The binder studied here covers a mixed surface of helices, strands and loops on a DUF317 domain-containing protein from Streptomyces. That surface offers aromatic and aliphatic patches alongside several acidic side chains.

Target sequence, possibly a single domain: MATATAPVTAAPALAHRVAERLPHRDGNAWTVAPYAAWWTTRPAARLTQAGRPGALILAEHPWRTEIAWQLDDREPYEPDLILDRIAPGPVVRETLRLVLPRMDDVAALAYADRPADARRARLRHLNLIGSAVRAHGPATVNRTGSHPNSDLVEWSSQGVRYAVTLIGANPACDLSVSGPVADVEQVLPLFLPERAAETSRFPLRDVRTRLGRRVAAHLVQYTPVDQLDDGELTFGAATGPFGYVCPPADPAARIRDTTPVVAELHGVGVDHLVHLAARLAS

Starting design, a 70-residue minibinder: MKRREFEEMVKGMSLEEKIELLRRLIEEMDVSSVSHLRILIGLASKEDFREFKRKYRKYYREYKRRREER

Backbone model:
């Protein structure tokens, strides 16, 4: 008879709430187990998902959450991300936006020099995204990308066109969003911090186009914004997705909520896109 | 090259050297180059990253244009 004699610190309740909100892969949910993290004595949990390498480690403090990850059961020395948040929604959001992409980037090193394996991974990840989108209605189209080592999936929903591209072994996606400016403005913040860390000093009056000024005024609430020489905007911080808003064809044109705009994001997580599929497919 | 070795090399670079590395990685865009590109971008300071976004866009457009002309 096996007998467990070690003291057991129960996994924090937050870990179960986070796990149930993280997206499934091929029907596999996230599983929670108690865990003793190296860097803290606080209650912690190890979250795993069958069919992917690695684990998330979540430790709960009274007013903050610490999130780490591990591959090959190697103990992390310190958290990957520390949030002054203890609610499951924000924790899930930042896990999908920041932590899982970093873990997956390291995991992808296993096939970074094997083009055929890298392609199998790209197609698998695009299928996860495509399946999630199709579950909400839209048809999806898969294509080989314009880069020699790229593949993409695209769909449209309510006048907005989405294209998700994976390149090489990079598990983080390029996302193109094209449609009415009012709709694109609602999509971009989904991938950005909930609010900017600092009040923006970006000179909105110096933006060369009316469309650019409108979009910049919106984006500065979430993330740093700059303008390129041709009137294209760039936005985003070094951590997380960053992107661009293309200049309009007619820079002087009066703008409306229906004025078309193209935005492109880099560094978007696969699981984050799956999680957002209902929003991007409705 | 191992991830840690690459990271230490990048930390020793000037901004100008990092921009040249960025250009070279975008020009190749093979499986290995894309992995190193993500590491380079992830190590950027706030100040370096503003310039990285400008140069990334420039070099990415040049790469795409060259590909389409073939």

Every structure and binding effect described here comes from computation, not from experiment. Each mutant is built on and compared with the baseline, the best design so far. Mutated residues always belong to the binder, and the partners they touch belong to the target.

## Mutant 1

What happens on changing arginine 38 to valine and arginine 57 to histidine? Arg38, in helix 3, rests on the target's Asn170. Arg57, in helix 4, lies against Leu228 and Tyr244 and forms salt bridges with Glu232 and Glu264.

Result: The predicted effect is strongly negative, and the binder cannot be placed reliably. Histidine, shorter and mostly uncharged, probably cannot replace those bridges, though either mutation could be responsible.

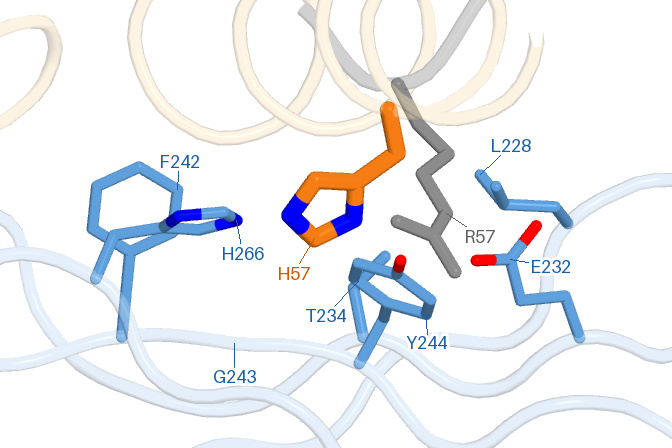
Arginine 57 to histidine near the target's Leu228, Glu232 and Tyr244, with the old side chain gray, the new one orange and target residues blue. In every panel, a dashed line is a polar contact in that particular model; only those that persist from model to model count as bonds in the text.

## Mutant 2

How does the design respond to aspartate 30 to glutamate, isoleucine 41 to valine, phenylalanine 49 to tyrosine and arginine 57 to glutamate? Loop residue Asp30 grazes the target's Asn149. Ile41 and Phe49 both meet Phe242, Phe49 also covers Ala237 and Ala238, and Arg57 pairs with Glu232 and Glu264.

Result: These mutations are expected to hurt badly, leaving the binding mode uncertain. Repulsion between Glu57 and the target's glutamates is one plausible cause.

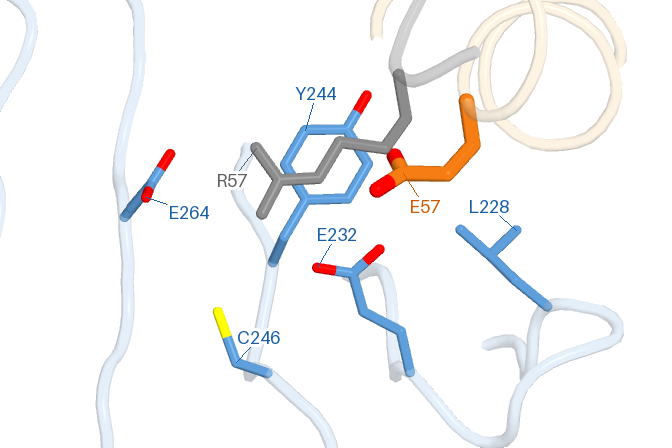
Arginine 57 to glutamate, overlaid on the baseline pose, near the target's Glu232 and Glu264.

## Mutant 3

What follows from methionine 29 to leucine and arginine 50 to leucine? Met29, in a loop, leans on the target's Ile167, while Arg50 forms a salt bridge with Asp226.

Result: The pair is predicted to be highly deleterious, with no dependable docked structure. Leucine cannot pair with Asp226, and its branched shape may suit position 29 less well than flexible methionine.

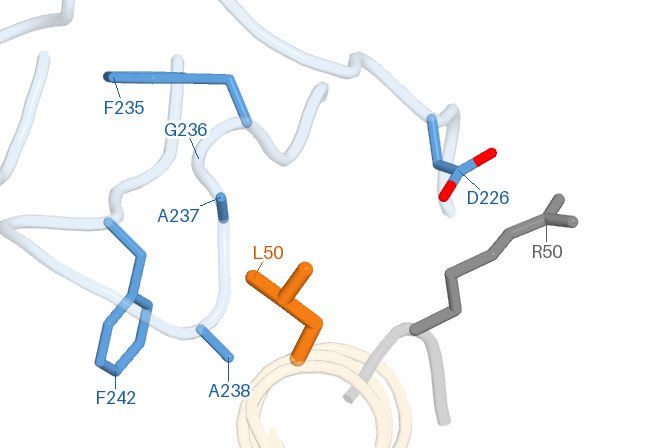
Arginine 50 to leucine, overlaid on the baseline pose, near the target's Asp226 and Phe235.

## Mutant 4

What about valine 34 to glutamate, lysine 53 to glutamine, tyrosine 56 to glutamine and arginine 57 to methionine? Val34 touches the target's Asn170. Lys53 lies along Thr234 and Phe242 and hydrogen-bonds to Gly236 and Tyr244. Tyr56 nestles among Phe242, Tyr244 and His266, hydrogen-bonding to the histidine, and Arg57 bridges to Glu232 and Glu264.

Result: Predicted binding suffers greatly, and the model settles on no clear arrangement. Removing positive charge and an aromatic ring from one face of helix 4 likely costs both pairing and packing.

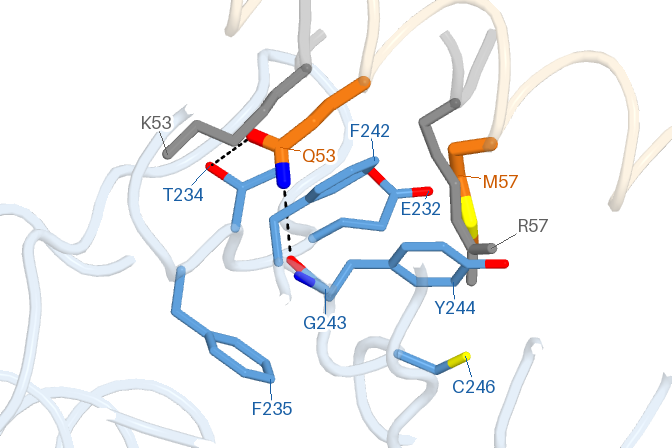
Lysine 53 to glutamine and arginine 57 to methionine, near the target's Glu232, Phe242 and Tyr244.

## Mutant 5

Do valine 34 to methionine, arginine 38 to glycine, lysine 53 to histidine and tyrosine 56 to asparagine help or hurt? Val34 and Arg38 contact the target's Asn170, while Lys53 and Tyr56 share Phe242 and Tyr244.

Result: They are expected to hurt severely, and the binder's position is unresolved. Glycine may loosen helix 3, and the shorter side chains at 53 and 56 may leave gaps.

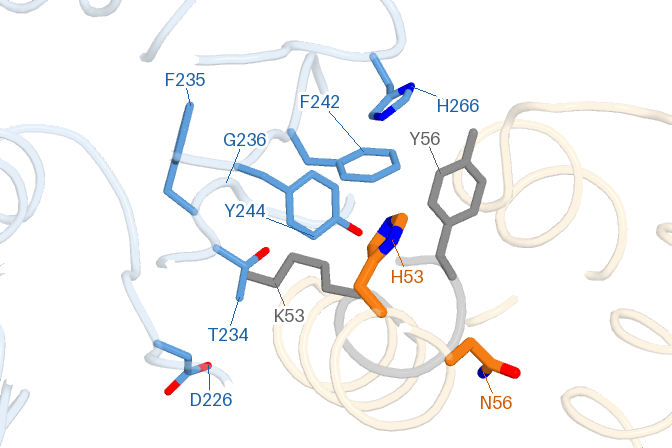
Lysine 53 to histidine and tyrosine 56 to asparagine, overlaid on the baseline pose, near the target's Phe242, Tyr244 and His266.

## Mutant 6

What comes of valine 31 to alanine and arginine 67 to tyrosine? Val31, in helix 3, sits against the target's Ala112, Ala118, Gly168 and Ala169. Arg67, near the binder's end, lies over His147 and Pro148.

Result: The predicted effect is negative, though less so than for the earlier mutants, and the docking is uncertain. Alanine may be too small for its site, or tyrosine may fit the target's loop poorly.

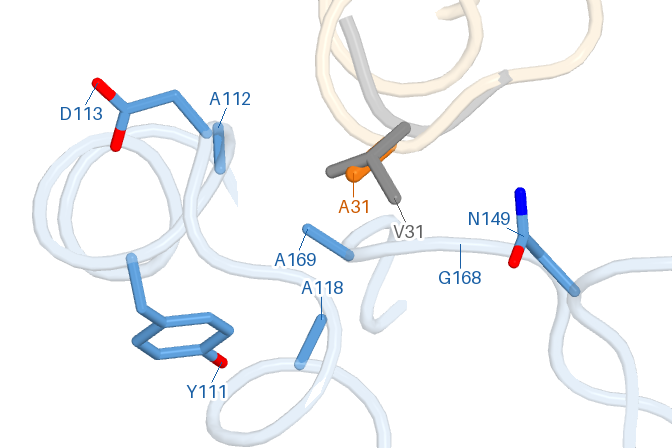
Valine 31 to alanine, near the target's Ala112, Ala118, Gly168 and Ala169.

## Mutant 7

How does helix 4 take lysine 53 to aspartate, arginine 54 to histidine, tyrosine 56 to glutamate and tyrosine 63 to asparagine? Lys53 and Tyr56 contact the target's Phe242 and Tyr244. Arg54 touches Leu228 and hydrogen-bonds to the Gln227 backbone, and Tyr63 rests on His147.

Result: A large negative effect is predicted, without a trustworthy complex. The new carboxylates probably suit neither the aromatic patch nor the acidic residues nearby.

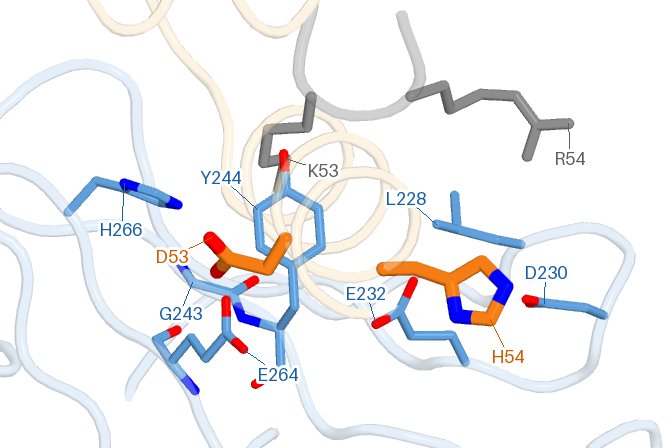
Lysine 53 to aspartate and arginine 54 to histidine, overlaid on the baseline pose, near the target's Leu228, Glu232 and Tyr244.

## Mutant 8

What is the effect of glycine 42 to glutamine, arginine 50 to lysine, tyrosine 60 to arginine and lysine 64 to arginine? Gly42 has no lasting partner, and Arg50 pairs with the target's Asp226. Tyr60 only brushes Asp174, as Lys64 does Ser146 and His147.

Result: The set is predicted to be beneficial, and all of it enters the baseline. Gln42 hydrogen-bonds to Asp105, and Arg60 gains a salt bridge with Asp174 and a hydrogen bond to His147. These may outweigh the bridge lost at position 50, though no mutation is tested alone. Arg64 remains peripheral.

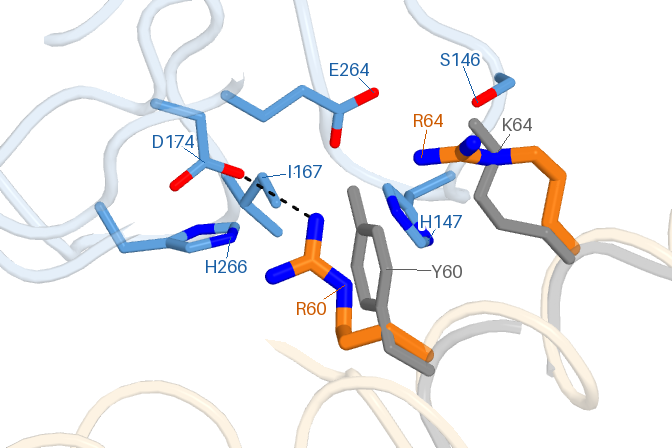
Tyrosine 60 to arginine and lysine 64 to arginine, near the target's Ser146, His147 and Asp174.

## Mutant 9

Where do arginine 4 to glutamate and valine 31 to threonine lead? Arg4, in helix 1, makes no consistent contact. Val31 fits among the target's Ala112, Pro115, Ala118, Gly168 and Ala169.

Result: The predicted effect is positive, and both mutations are kept. Glu4 just reaches Arg74, Thr31 retains only Gly168, and Arg60 loses its hydrogen bond to His147. These contacts do not explain the gain, although opposite charges near Arg74 may contribute.

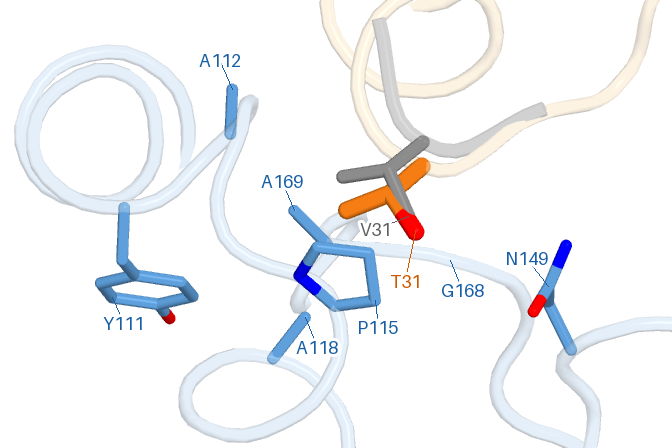
Valine 31 to threonine, near the target's Ala112, Pro115 and Gly168.

## Mutant 10

What happens with methionine 29 to isoleucine and arginine 38 to leucine? In the current baseline, Met29 contacts the target's His147 and Ile167, while Arg38 touches Ala172 and forms a salt bridge with Asp105.

Result: This is expected to hurt greatly, and no reliable placement emerges. Leucine cannot supply the charge, and a branched residue at 29 may again fit poorly.

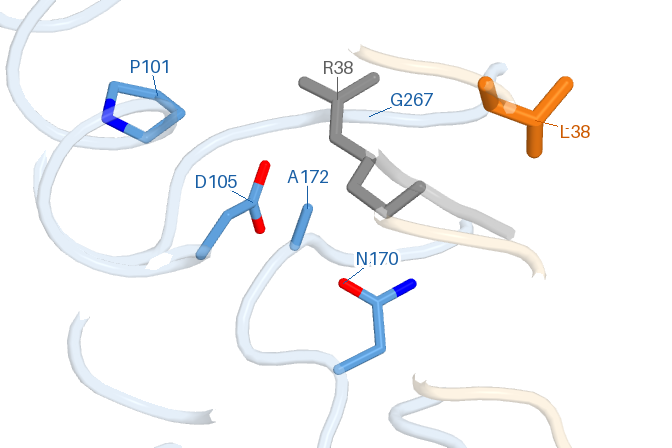
Arginine 38 to leucine, overlaid on the baseline pose, near the target's Asp105 and Ala172.

## Mutant 11

How do isoleucine 39 to leucine and glutamine 42 to tyrosine fare? Both lie in helix 3, where Ile39 has no regular partner and Gln42 hydrogen-bonds to the target's Asp105.

Result: They are predicted to be strongly deleterious. Neither new residue holds a contact, Met29 leaves Ile167, and Tyr56 loses its packing with Tyr244 and its hydrogen bond to His266. Such distant losses suggest that the whole binder shifts.

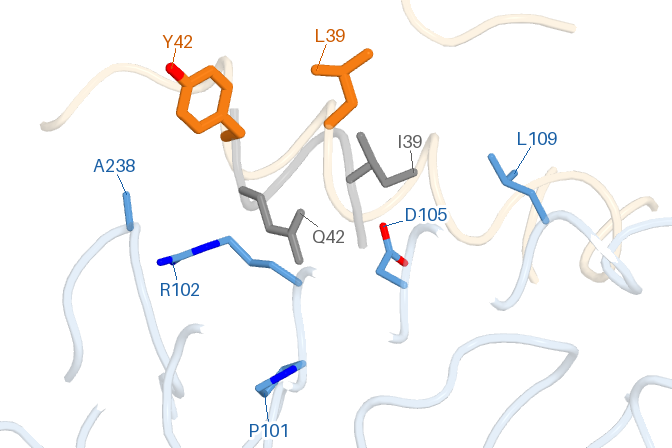
Glutamine 42 to tyrosine and isoleucine 39 to leucine, near the target's Arg102, Asp105 and Leu109.

## Mutant 12

What about arginine 3 to lysine, valine 34 to alanine, arginine 61 to valine and tyrosine 63 to histidine? Arg3 rests on the target's Val106, Val34 on Ile167 and Tyr63 on His147. Arg61 forms salt bridges with Asp230 and Glu232.

Result: The predicted effect is sharply negative, with the binding mode in doubt. Smaller side chains and the missing charge at 61 could each play a part.

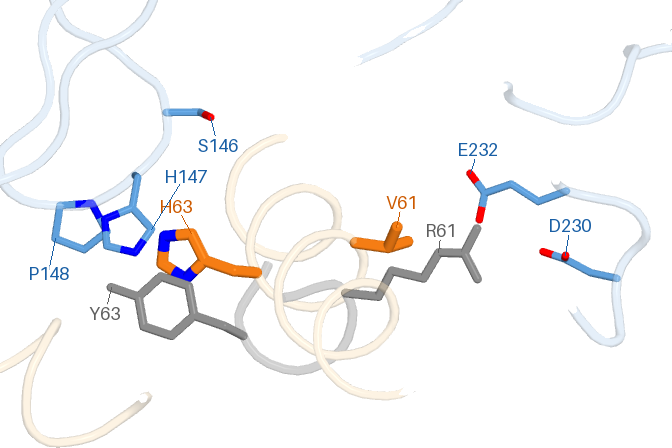
Tyrosine 63 to histidine and arginine 61 to valine, near the target's His147, Asp230 and Glu232.

## Mutant 13

What does isoleucine 39 to threonine do on its own? Ile39 keeps no stable contact with the target.

Result: It is expected to help greatly, and it joins the baseline. Thr39 has no steady partner either, but the binder's Glu28 backbone now hydrogen-bonds to the target's His147, and Thr31 gains contact with Ala108 and a hydrogen bond to the Ala169 backbone. The effect seems indirect: a smaller, more polar residue may let helix 3 settle differently.

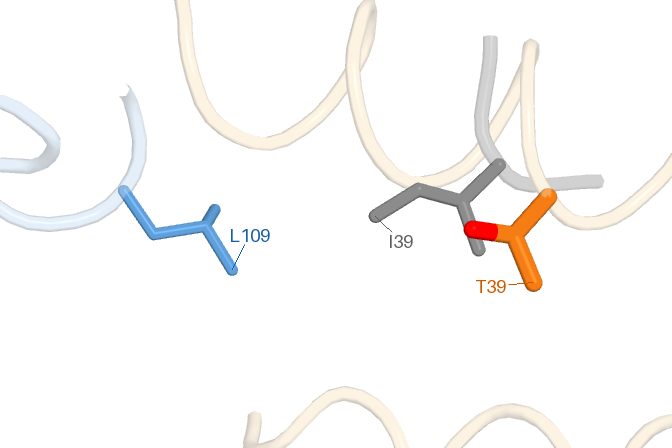
Isoleucine 39 to threonine, shown with the target's Leu109.

## Mutant 14

What follows from arginine 3 to tyrosine, methionine 29 to asparagine, serine 32 to aspartate and tyrosine 56 to phenylalanine? Arg3 meets the target's Val106, and Ser32 skims Leu109 and Ala112. Met29 touches His147 and Ile167, and its backbone bonds to Asn149. Tyr56 lies against Phe242 and Tyr244 and hydrogen-bonds to His266.

Result: The combination is predicted to be highly deleterious, and its pose is unreliable. Phenylalanine lacks the hydroxyl for His266, while Asn29 and Asp32 may be too polar for their surroundings.

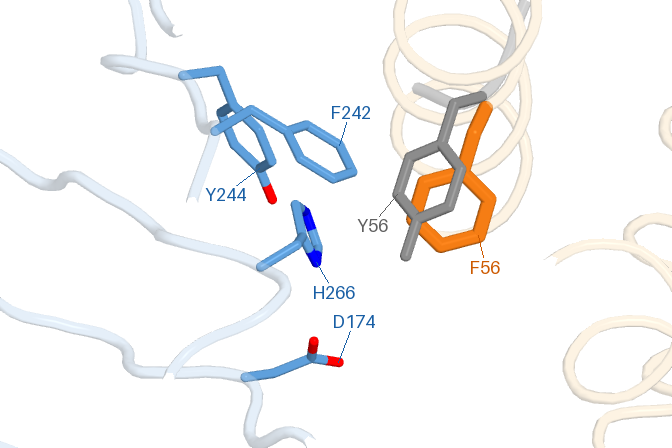
Tyrosine 56 to phenylalanine, near the target's Phe242, Tyr244 and His266.

## Mutant 15

How does the design respond to histidine 36 to phenylalanine and arginine 61 to lysine? His36 has no persistent partner, and Arg61 pairs with the target's Asp230 and Glu232.

Result: A strongly negative effect is predicted. Lys61 preserves the salt bridges, and Phe36 stays off the target. Elsewhere, the binder's Arg3 gains Leu109, Glu28 loses its bond to His147, and Thr31 trades Ala108 and Ala169 for Ala112 and Pro115. Repositioning of helix 3 may therefore be the cause.

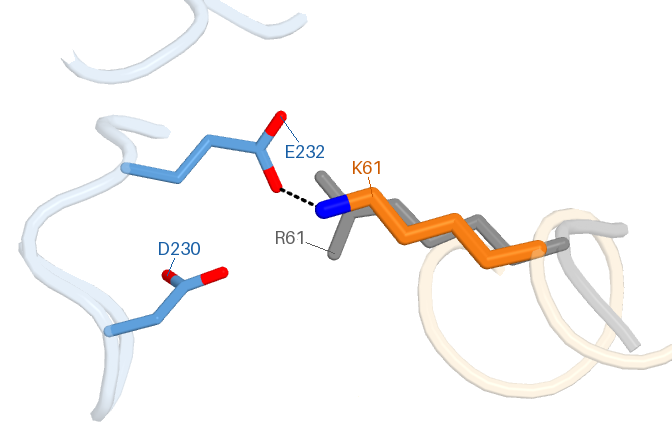
Arginine 61 to lysine, near the target's Asp230 and Glu232.

## Mutant 16

What comes of arginine 3 to proline and lysine 50 to arginine? Arg3 lies against the target's Val106, and Lys50 makes only glancing contact with Asp226.

Result: The pair is expected to hurt substantially. Pro3 meets Leu109, Arg50 restores the Asp226 salt bridge, and Arg38 gains Phe242. However, Thr31 moves from Ala108 to Ile167, and the backbone bonds from Glu28 to His147 and Met29 to Asn149 disappear. The regained bridge apparently does not offset this rearrangement.

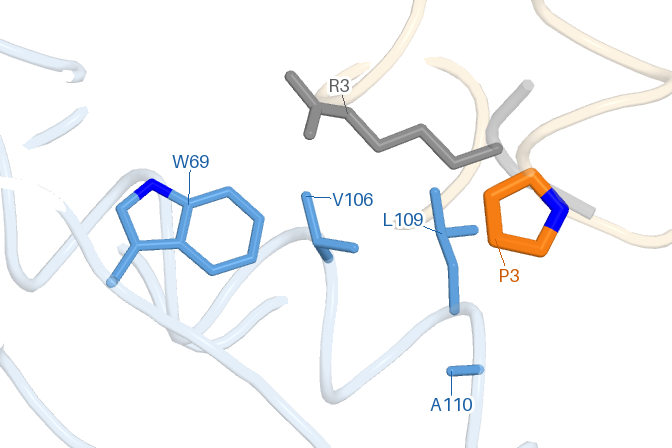
Arginine 3 to proline, near the target's Val106 and Leu109.

## What this target wants

The best design is mutant 13, which also carries the mutations of mutants 8 and 9. It has a confidently modelled interface and is predicted to bind far better than the start.

Final sequence: MKREEFEEMVKGMSLEEKIELLRRLIEEMDTSSVSHLRTLIQLASKEDFKEFKRKYRKYRREYRRRREER

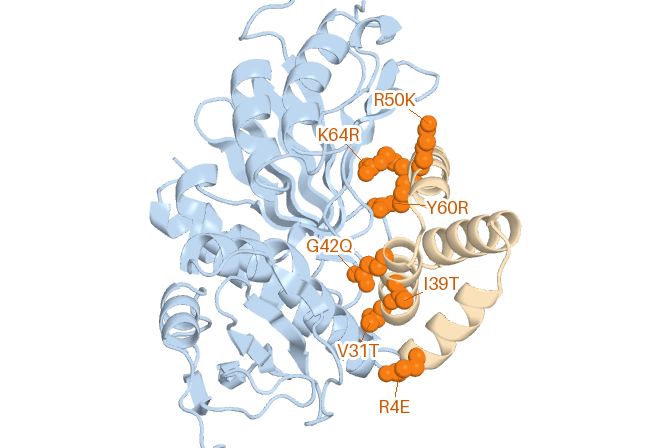
The final complex, with the target pale blue, the binder pale orange and side chains that differ from the start as orange spheres.

The predictions favor long, positively charged side chains along binder helix 4: Arg54 for the target's Asp229, Arg57 for Glu232 and Glu264, Arg60 for Asp174, and Arg61 for Asp230 and Glu232. Beside them, the binder's Ile41, Phe49, Lys53 and Tyr56 cover the target's Phe242 with nonpolar surface, and Tyr56 also offers a hydroxyl to His266.

Elsewhere on the binder, they favor flexible, nonpolar Met29 against the target's His147 and Ile167, and small, polar Thr31 beside Ala169. The Glu28 and Met29 backbone hydrogen-bonds to the target's loop at His147 and Asn149, while Glu4 pairs with Arg74 and Gln42 now rests on Arg102. Thr39 is the only mutation whose predicted benefit is isolated, and it appears to act indirectly.

The predictions disfavor acidic or shortened side chains at binder positions 53, 56 and 57, and changes that unseat Glu28 through Thr31, even when a salt bridge is kept or gained. Because those mutations come in groups, these warnings apply more firmly to regions than to single residues.